# Side-chain choices for a minibinder against a LysR substrate binding domain

The chemical problem at this site is a mixed surface. Aliphatic and aromatic side chains lie among acidic residues and exposed backbone, so a binder has to cover nonpolar area without stranding polar groups away from water. The target is a LysR substrate binding domain protein from Streptomyces, and the binder is a helical minibinder of 63 residues.

Target sequence: MEVATSWLPVREPDLTVGPAVAIEPLVLMVAADHPLTTRDRVSMEDLADWQLPHSAAPIPEYWQQTLVPTHTPGGRPIRRGPKVSTIQEVAAVVAAGEAICLIHGDAAQYYQWPGLRYLRPYDAPLGTWVLIWPTAGETDLVQALAQAARDAGPHSR

Starting binder: MSEKEKAEVIALLEDMYESYSKGTVPKYFKKLIKQGDDSPFPQLNQGATLDVLKNILEHLKKK

The two are predicted to dock like this:
């Protein structure tokens, strides 16, 4: 079937973005003994004091910036440190204390690795997960599915 | 939604659930989405997809 799910943003011009099916704040993956774990709370501003991993291979920058922003909300530059090729490598460099990393909150439960903790910055942006389909393949049935998804409401929190 | 349309949507969701359970990603999206499962920042996730499909299915079947 010609329907899938994807995290936003989606910028492919031949895809239609449908309803949100999950909405969660981004979370911060850190080493289990990272200094940020001793804080009463953390902020997106704290990213300016640490390095974030970035892709070794070219990926669209609009997608990379979602999880590897260039600046904090206050306009402070964020440094890109280790190059990584897989989510497993991300976990390894973070567990080693070489970087911290943003991840979609609803995905964190699927990437549970020893030596990691997930923190919730109080000002984290929302990550949104949507239905997508090829615009040319849209049917009344796909639209009915989209309406059922709207009625069910996003899988959240 | 009519009962006929509801039954068709349920059937579509069940087909999607079965396909994703087997690890099948629709060929259209493999060609168009450049971040796959071996990306440092995946845009799709199989388990999360299955949870979403199950949520919608349960919503429809409770009526």
């Amino acid at each position: 079937m010609e329907v899938a799910t994807s995290w936003l943003p989606v910028r492919e011009p031949d895809l239609t973005v449908g309803p949100a099916v999950a909405i969660e704040p981004l979370v911060l993956m850190v080493a289990a003994d990272h200094p940020l774990t001793t804080r009463d709370r953390v902020s997106m501003e704290d990213l300016a004091d640490w390095q974030l991993p970035h892709s070794a291979a070219p990926i669209p920058e609009y997608w990379q910036q979602t999880l590897v922003p260039t600046h904090t909300p206050g306009g402070r530059p964020i440094r890109r440190g280790p190059k990584v090729s897989t989510i497993q490598e991300v976990a390894a460099v973070v567990a080693a204390g070489e970087a911290i990393c943003l991840i979609h909150g609803d995905a964190a439960q699927y990437y549970q690795w020893p030596g990691l903790r997930y923190l919730r910055p109080y000002d984290a942006p929302l990550g949104t997960w949507v239905l997508i389909w090829p615009t040319a393949g849209e049917t009344d049935l796909v639209q009915a599915l989209a309406q059922a998804a709207r009625d069910a409401g996003p899988h959240s929190r | 939604m009519s009962e006929k349309e509801k039954a068709e949507v349920i059937a579509l969701l069940e087909d999607m659930y079965e396909s994703y359970s087997k690890g099948t990603v629709p060929k259209y999206f493999k060609k168009l989405i450049k971040q796959g499962d071996d990306s440092p920042f995946p845009q799709l996730n199989q388990g999360a997809t299955l949870d979403v499909l199950k949520n919608i299915l349960e919503h429809l079947k409770k009526k």

All structures and binding effects here are computed estimates that only experiments could confirm. Each variant is compared with the parent sequence, the best design so far, and its substitutions carry forward only if it beats that parent. Target residues are identified as such; all others belong to the binder.

## 1. L13M and N45S

Leu13 rests against target Leu145, while Asn45 touches target Trp7 and Tyr110 and hydrogen bonds to Tyr111. When introduced into this binder, L13M and N45S impair predicted binding. Met13 keeps its partner, but Ser45 reaches only target Trp7, probably being too short to span this aromatic cluster.

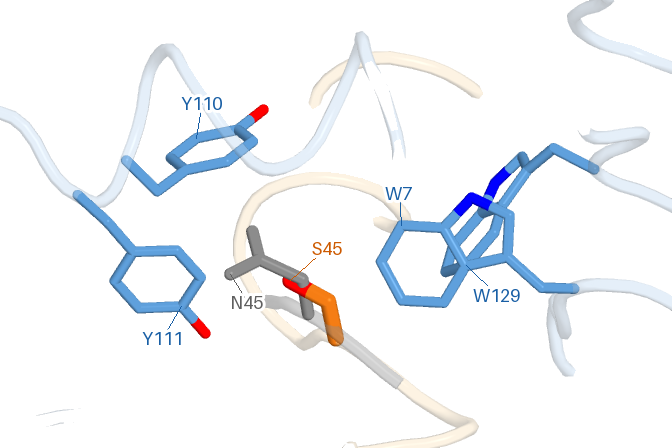
N45S beside target Trp7, Tyr110, Tyr111 and Trp129, with the old side chain gray, the new one orange and target residues blue. In every panel, a dashed line is a polar contact in that particular model; some don't hold up in repeat predictions, and the text doesn't count them.

## 2. E8V and Q35I

Glu8 grazes target Leu141, and loop residue Gln35 has no consistent partner. If E8V and Q35I are introduced, binding is expected to weaken. Val8 stays peripheral, and Ile35 meets target Pro60 and Trp63. That gain may be outweighed by Gln43 losing its hydrogen bonds to the target backbone at Trp7 and Pro9.

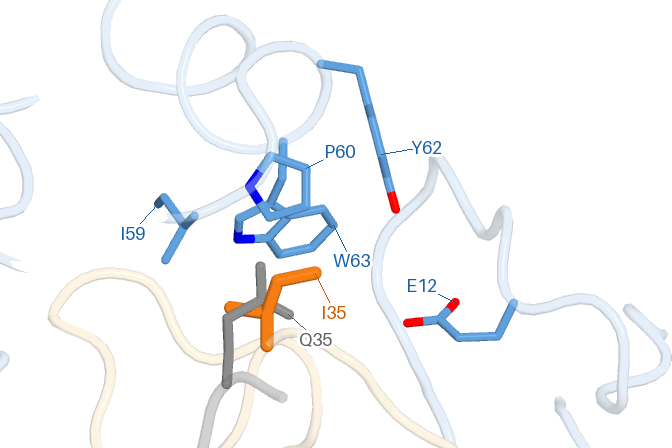
Q35I near target Ile59, Pro60, Tyr62 and Trp63.

## 3. N55F and I56L

In helix 3, Asn55 skims target Ala152, Gly153 and His155, and Ile56 sits against target Ala148 and Ala149. Modelled together, N55F and I56L neither help nor hurt binding appreciably. Phe55 settles against target Ala152 and His155, while Leu56 gives up Ala148, so gains and losses may cancel.

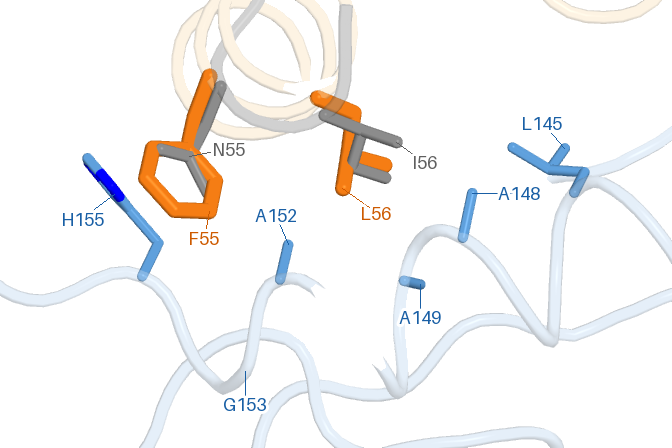
N55F and I56L by target Ala148, Ala149, Ala152 and His155.

## 4. A48G and I56F

Ala48 contacts target Tyr110 and Trp129, and Ile56 covers target Ala148 and Ala149. In the A48G/I56F variant, the predicted interaction is weakened. Gly48 hardly reaches the rings, Phe56 trades target Ala148 for Leu145, and Leu60 also loses Ala148. Glycine may cost both packing and helix stability, while the new ring may fit the alanine surface poorly.

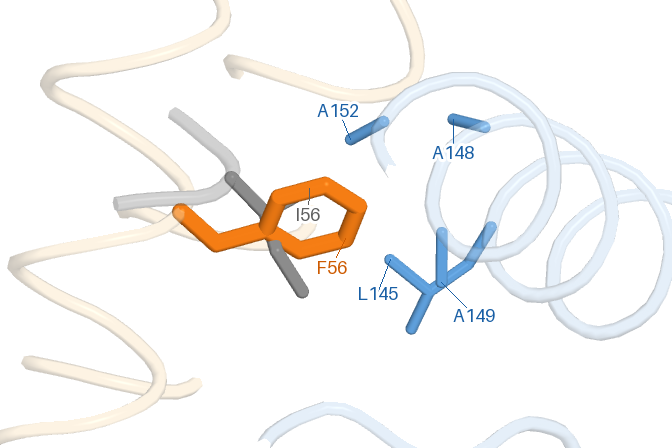
I56F against target Leu145, Ala148, Ala149 and Ala152.

## 5. T49V and I56Y

Thr49 hydrogen bonds to target Thr5 and touches Trp129; Ile56 again starts on target Ala148 and Ala149. Introduced into the parent sequence, T49V and I56Y produce a computed loss in binding. Val49 touches only target Ala4, and Tyr56 shifts to Ala149 and Ala152. Valine matches threonine in size but lacks its hydroxyl, so the missing hydrogen bond is a plausible cost, as is another bulky ring at 56.

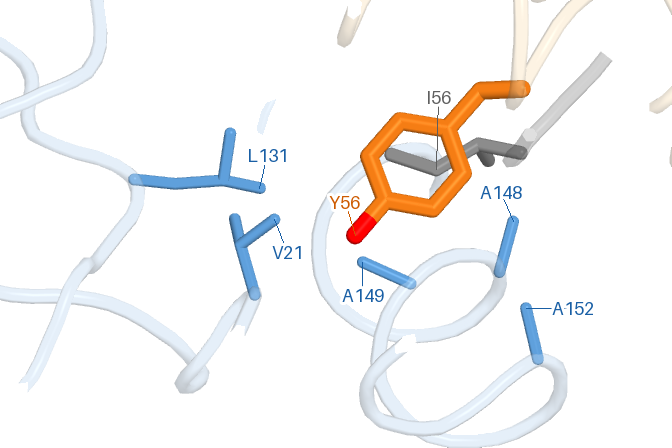
I56Y near target Val21, Ala148, Ala149 and Ala152.

## 6. L13Y and Y28S

Leu13 contacts target Leu145, and Tyr28 in helix 2 hydrogen bonds to target Asp14 while lying against Leu15 and Pro134. In terms of predicted binding, L13Y and Y28S make the binder inferior to the parent sequence. Tyr13 adds a hydrogen bond to the backbone of target Leu145, and Ser28 finds target Glu2. These probably cannot repay the lost ring packing and the hydrogen bonds that Gln43 also gives up.

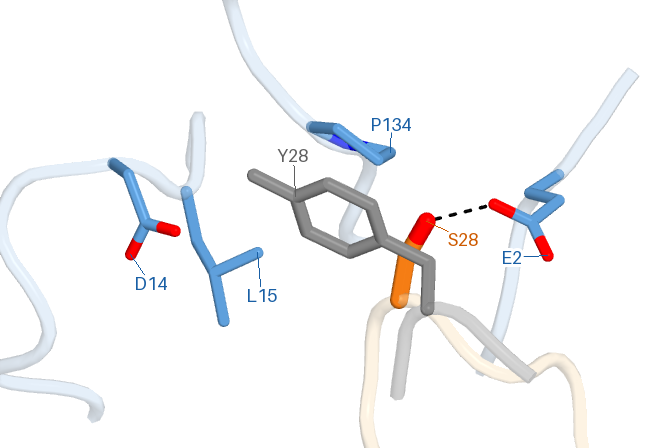
Y28S with target Glu2, Asp14, Leu15 and Pro134.

## 7. F29M and L60F

Phe29 fills a broad patch formed by target Glu2, Val3, Ala4, Leu15, Ile132, Trp133 and Pro134, and Leu60 touches target Ala148. When introduced together, F29M and L60F impair modelled binding. Met29 retains only target Ala4 and Ile132, and Phe60 gains no partner. A slender, flexible chain seems a poor replacement for a flat ring on this patch.

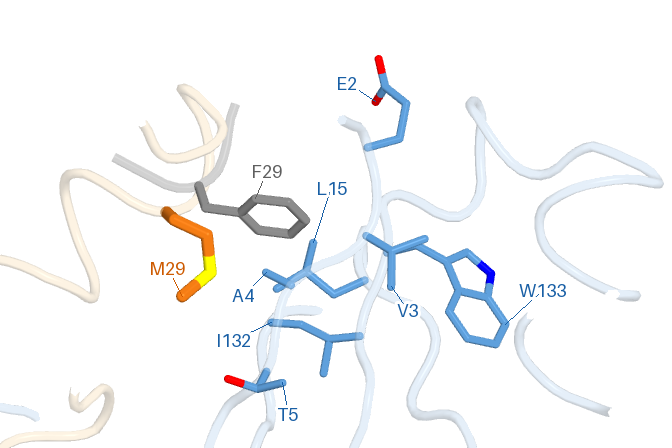
F29M among target Val3, Ala4, Leu15, Ile132 and Trp133.

## 8. L12H and F41Y

Leu12 touches target Met1, Leu141 and Leu145, while Phe41 nestles among target His54, Ile59, Gln64, Leu67 and Val68. If L12H and F41Y are introduced, binding is predicted to weaken. His12 loses target Leu145. Tyr41 hydrogen bonds to the backbone of target Pro53 but leaves Gln64 and loses a backbone hydrogen bond to Trp63. Either added polar group could be unsettling a largely nonpolar contact.

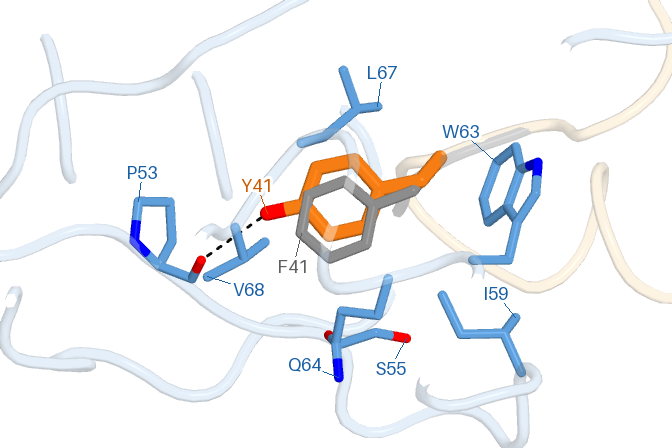
F41Y near target Pro53, Ile59, Trp63, Gln64 and Leu67.

## 9. F41R and G47A

Phe41 occupies the pocket around target Ile59 and Leu67, and Gly47 just brushes target Tyr110. Evaluated together, F41R and G47A leave predicted binding about where it was. The binder shifts position: Arg41 forms a salt bridge with target Glu12, Ala47 meets Tyr110, and Pro42 gains target Trp7 and Trp63. This looks like compensation through a different arrangement, so it does not show that arginine suits the original pocket.

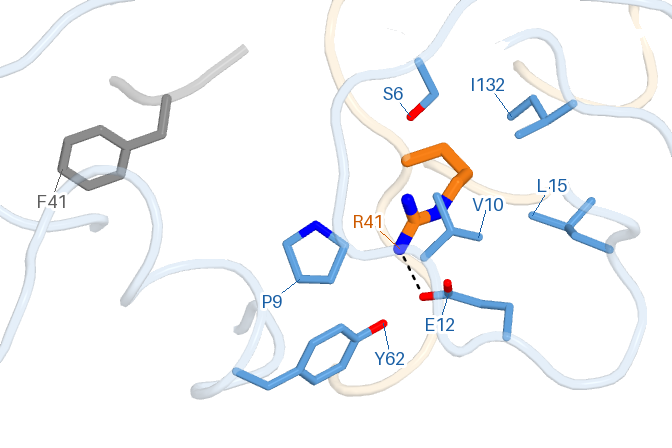
F41R near target Pro9, Val10, Glu12 and Tyr62, with the old binder laid onto the new pose.

## 10. V9D and L13Y

In helix 1, Val9 lies against target Ala144 and Leu145, and Leu13 shares Leu145. In the V9D/L13Y variant, the computed interaction is greatly weakened. Asp9 makes no lasting contact, while Tyr13 behaves as in variant 6. The larger loss here points toward Asp9, since a carboxylate is costly to bury against nonpolar side chains, though neither substitution is tested alone.

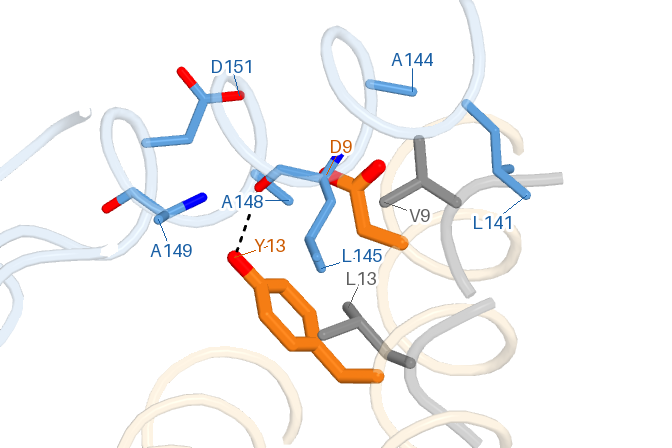
V9D and L13Y facing target Leu141, Ala144, Leu145 and Ala148.

## 11. E8D and P40A

Glu8 is at the fringe of target Leu141, and Pro40 contacts target Ser55, Val84, Ser85 and Thr86. Introduced into the parent sequence, E8D and P40A produce no net change in predicted binding. Asp8 remains marginal. Ala40 keeps target Thr86 and forms a backbone hydrogen bond with Ser85, which may offset its smaller footprint; unlike proline, alanine has an amide hydrogen to donate.

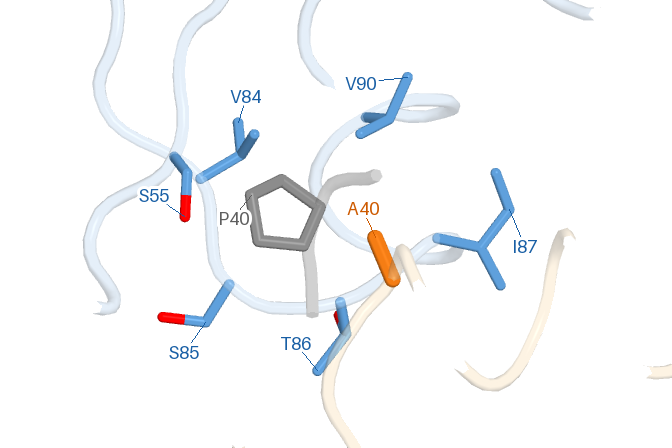
P40A beside target Ser55, Val84, Ser85 and Thr86.

## 12. S39Y and T49W

Loop residue Ser39 shares a backbone hydrogen bond with target Ile87, and Thr49 engages target Thr5 and Trp129. In modelled binding, S39Y and T49W leave the binder inferior to the parent sequence. The binder moves, Tyr39 reaches target Trp7, Ser55, Ile59 and Trp63, and Trp49 merely touches Thr5. Both original hydrogen bonds disappear, suggesting that these rings are too large for the parent's arrangement.

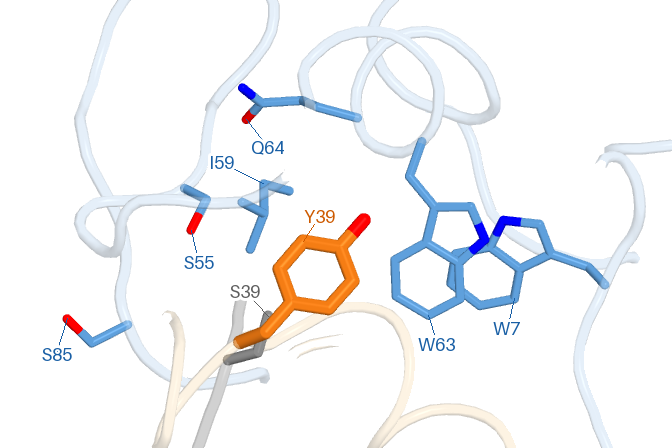
S39Y among target Trp7, Ser55, Ile59 and Trp63.

## 13. Y28F and H59K

Tyr28 hydrogen bonds to target Asp14 and touches Leu15 and Pro134, while His59 contacts target Asp151 and Ala152. When introduced into this binder, Y28F and H59K improve predicted binding, and this variant becomes the parent sequence.

Phe28 takes over the broad patch around target Val3, Leu15 and Ile132, partly displacing Phe29, and Pro26 gains target Glu2 and Ala4. Losing the hydroxyl plausibly lets the ring bury itself more fully. Lys59 hydrogen bonds to the backbone of target Ala152 and may share the credit.

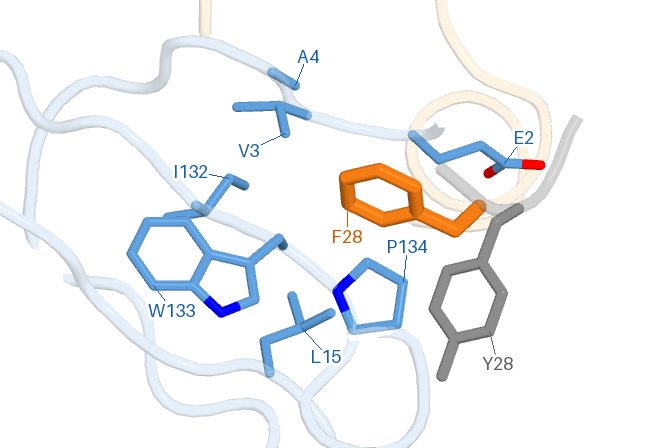
Y28F against target Val3, Ala4, Leu15, Ile132, Trp133 and Pro134.

## 14. M16Q and L32F

Met16 rests on target Val3, and Leu32 touches target Glu12 and Leu15. If M16Q and L32F are introduced, binding is expected to weaken sharply. Gln16 only grazes target Met1 and Val3, and Phe32 retains Glu12 but not Leu15. A polar amide may be unwelcome beside these nonpolar residues, although the contact changes alone hardly explain so large a drop.

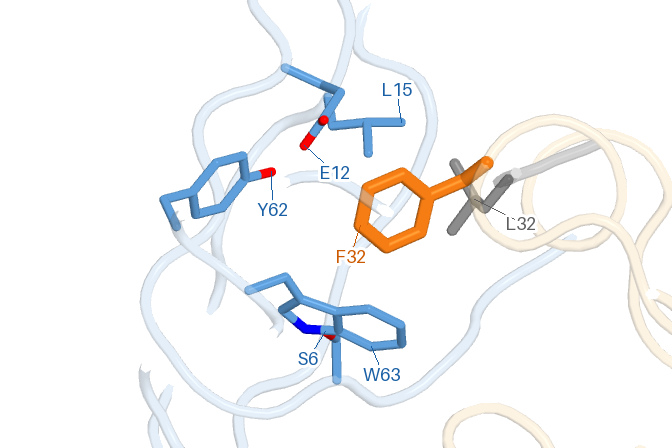
L32F near target Glu12, Leu15, Tyr62 and Trp63.

## 15. F28Y and P40D

Phe28 covers the patch around target Ile132, and Pro40 contacts target Ser55 and Val84 through Thr86. Evaluated together, F28Y and P40D hurt predicted binding. Tyr28 returns to target Asp14, with Phe29 reclaiming much of the patch, and Asp40 has no stable partner. The reversal supports the idea that the hydroxyl steers the ring, but the lost proline contacts could also account for the outcome.

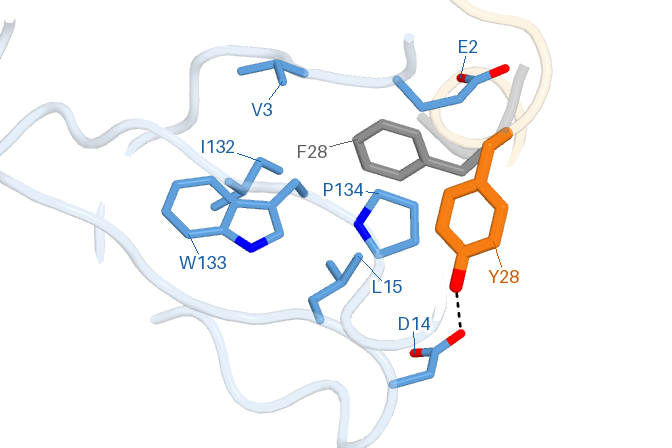
F28Y with target Val3, Asp14, Leu15, Ile132 and Pro134.

## 16. L12V and M16L

Leu12 spans target Met1, Leu141 and Leu145, and Met16 reaches target Val3. In the L12V/M16L variant, the modelled interaction is weakened. Val12 loses target Leu145, and Leu16 makes only glancing contacts. Both remain hydrophobic, so reach and shape probably matter here as well as polarity.

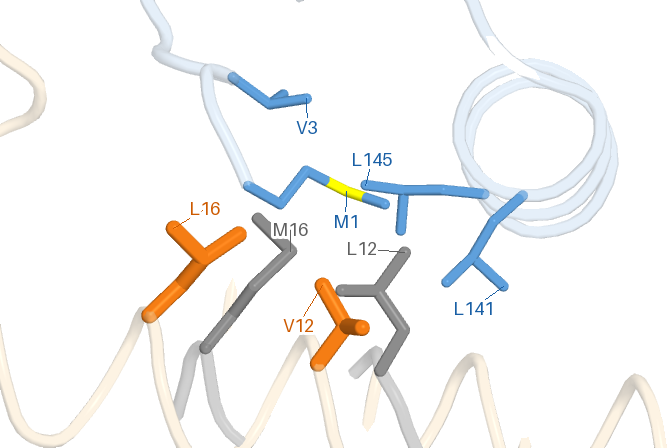
L12V and M16L facing target Met1, Val3, Leu141 and Leu145.

## 17. L32F and N45I

Leu32 touches target Glu12 and Leu15, and in this parent Asn45 contacts target Ala107 and Tyr110. Introduced into the parent sequence, L32F and N45I produce a predicted gain in binding, and both are kept.

Phe32 preserves its partners and adds target Trp63, while Ile45 lies against target Trp7, Trp63 and Trp129. Burying these tryptophans under nonpolar side chains is a likely source of the gain. L32F also appears in variant 14, so its effect may depend on its companion, or that loss may have come mainly from M16Q.

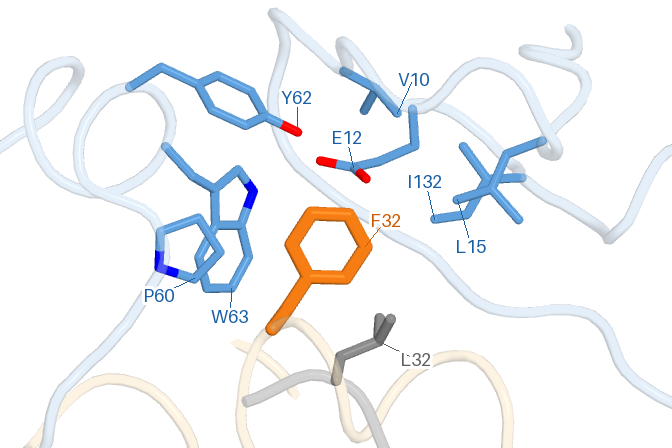
L32F beside target Glu12, Leu15, Tyr62, Trp63 and Ile132.

## What this target wants from a binder

The best design overall is variant 17, carrying Y28F, L32F, N45I and H59K. Its interface is modelled with confidence, and its predicted binding is far better than that of the starting binder.

Final binder: MSEKEKAEVIALLEDMYESYSKGTVPKFFKKFIKQGDDSPFPQLIQGATLDVLKNILEKLKKK

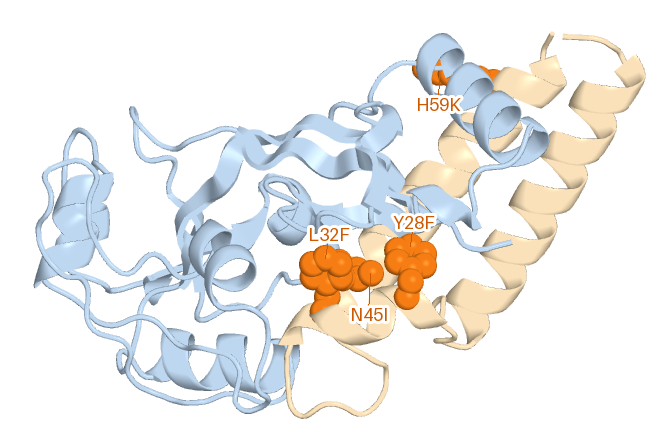
The final complex, with the target pale blue, the binder pale orange and side chains that differ from the start as orange spheres.

Because substitutions come in pairs, individual preferences remain inferences. The predictions favor a nonpolar face on helix 1, with Val9, Leu12, Leu13 and Met16 covering target Met1, Val3, Leu141, Ala144 and Leu145. In helix 2, they favor phenylalanines at 28, 29 and 32, stretching from the target's Ile132 patch to Trp63.

In helix 3, the favored arrangement puts Phe41 near target Ile59 and Leu67, Ile45 among the target's tryptophans, and Ala48 on Trp129. Position 40 accepts proline or alanine, and 56 suits an aliphatic side chain against target Ala148 and Ala149. Polar residues fit where they have partners, as Ser39 does with target Ser55 and Ser85, Thr49 with target Thr5, and Lys59 with the backbone of target Ala152.

The predictions argue against acidic residues at 9 and 40, polar or shorter side chains at 12 and 16, serine at 28 or 45, glycine at 48, and large rings at 39, 49 and 56. They tend to favor well-fitted nonpolar coverage over a new hydrogen bond gained at its expense.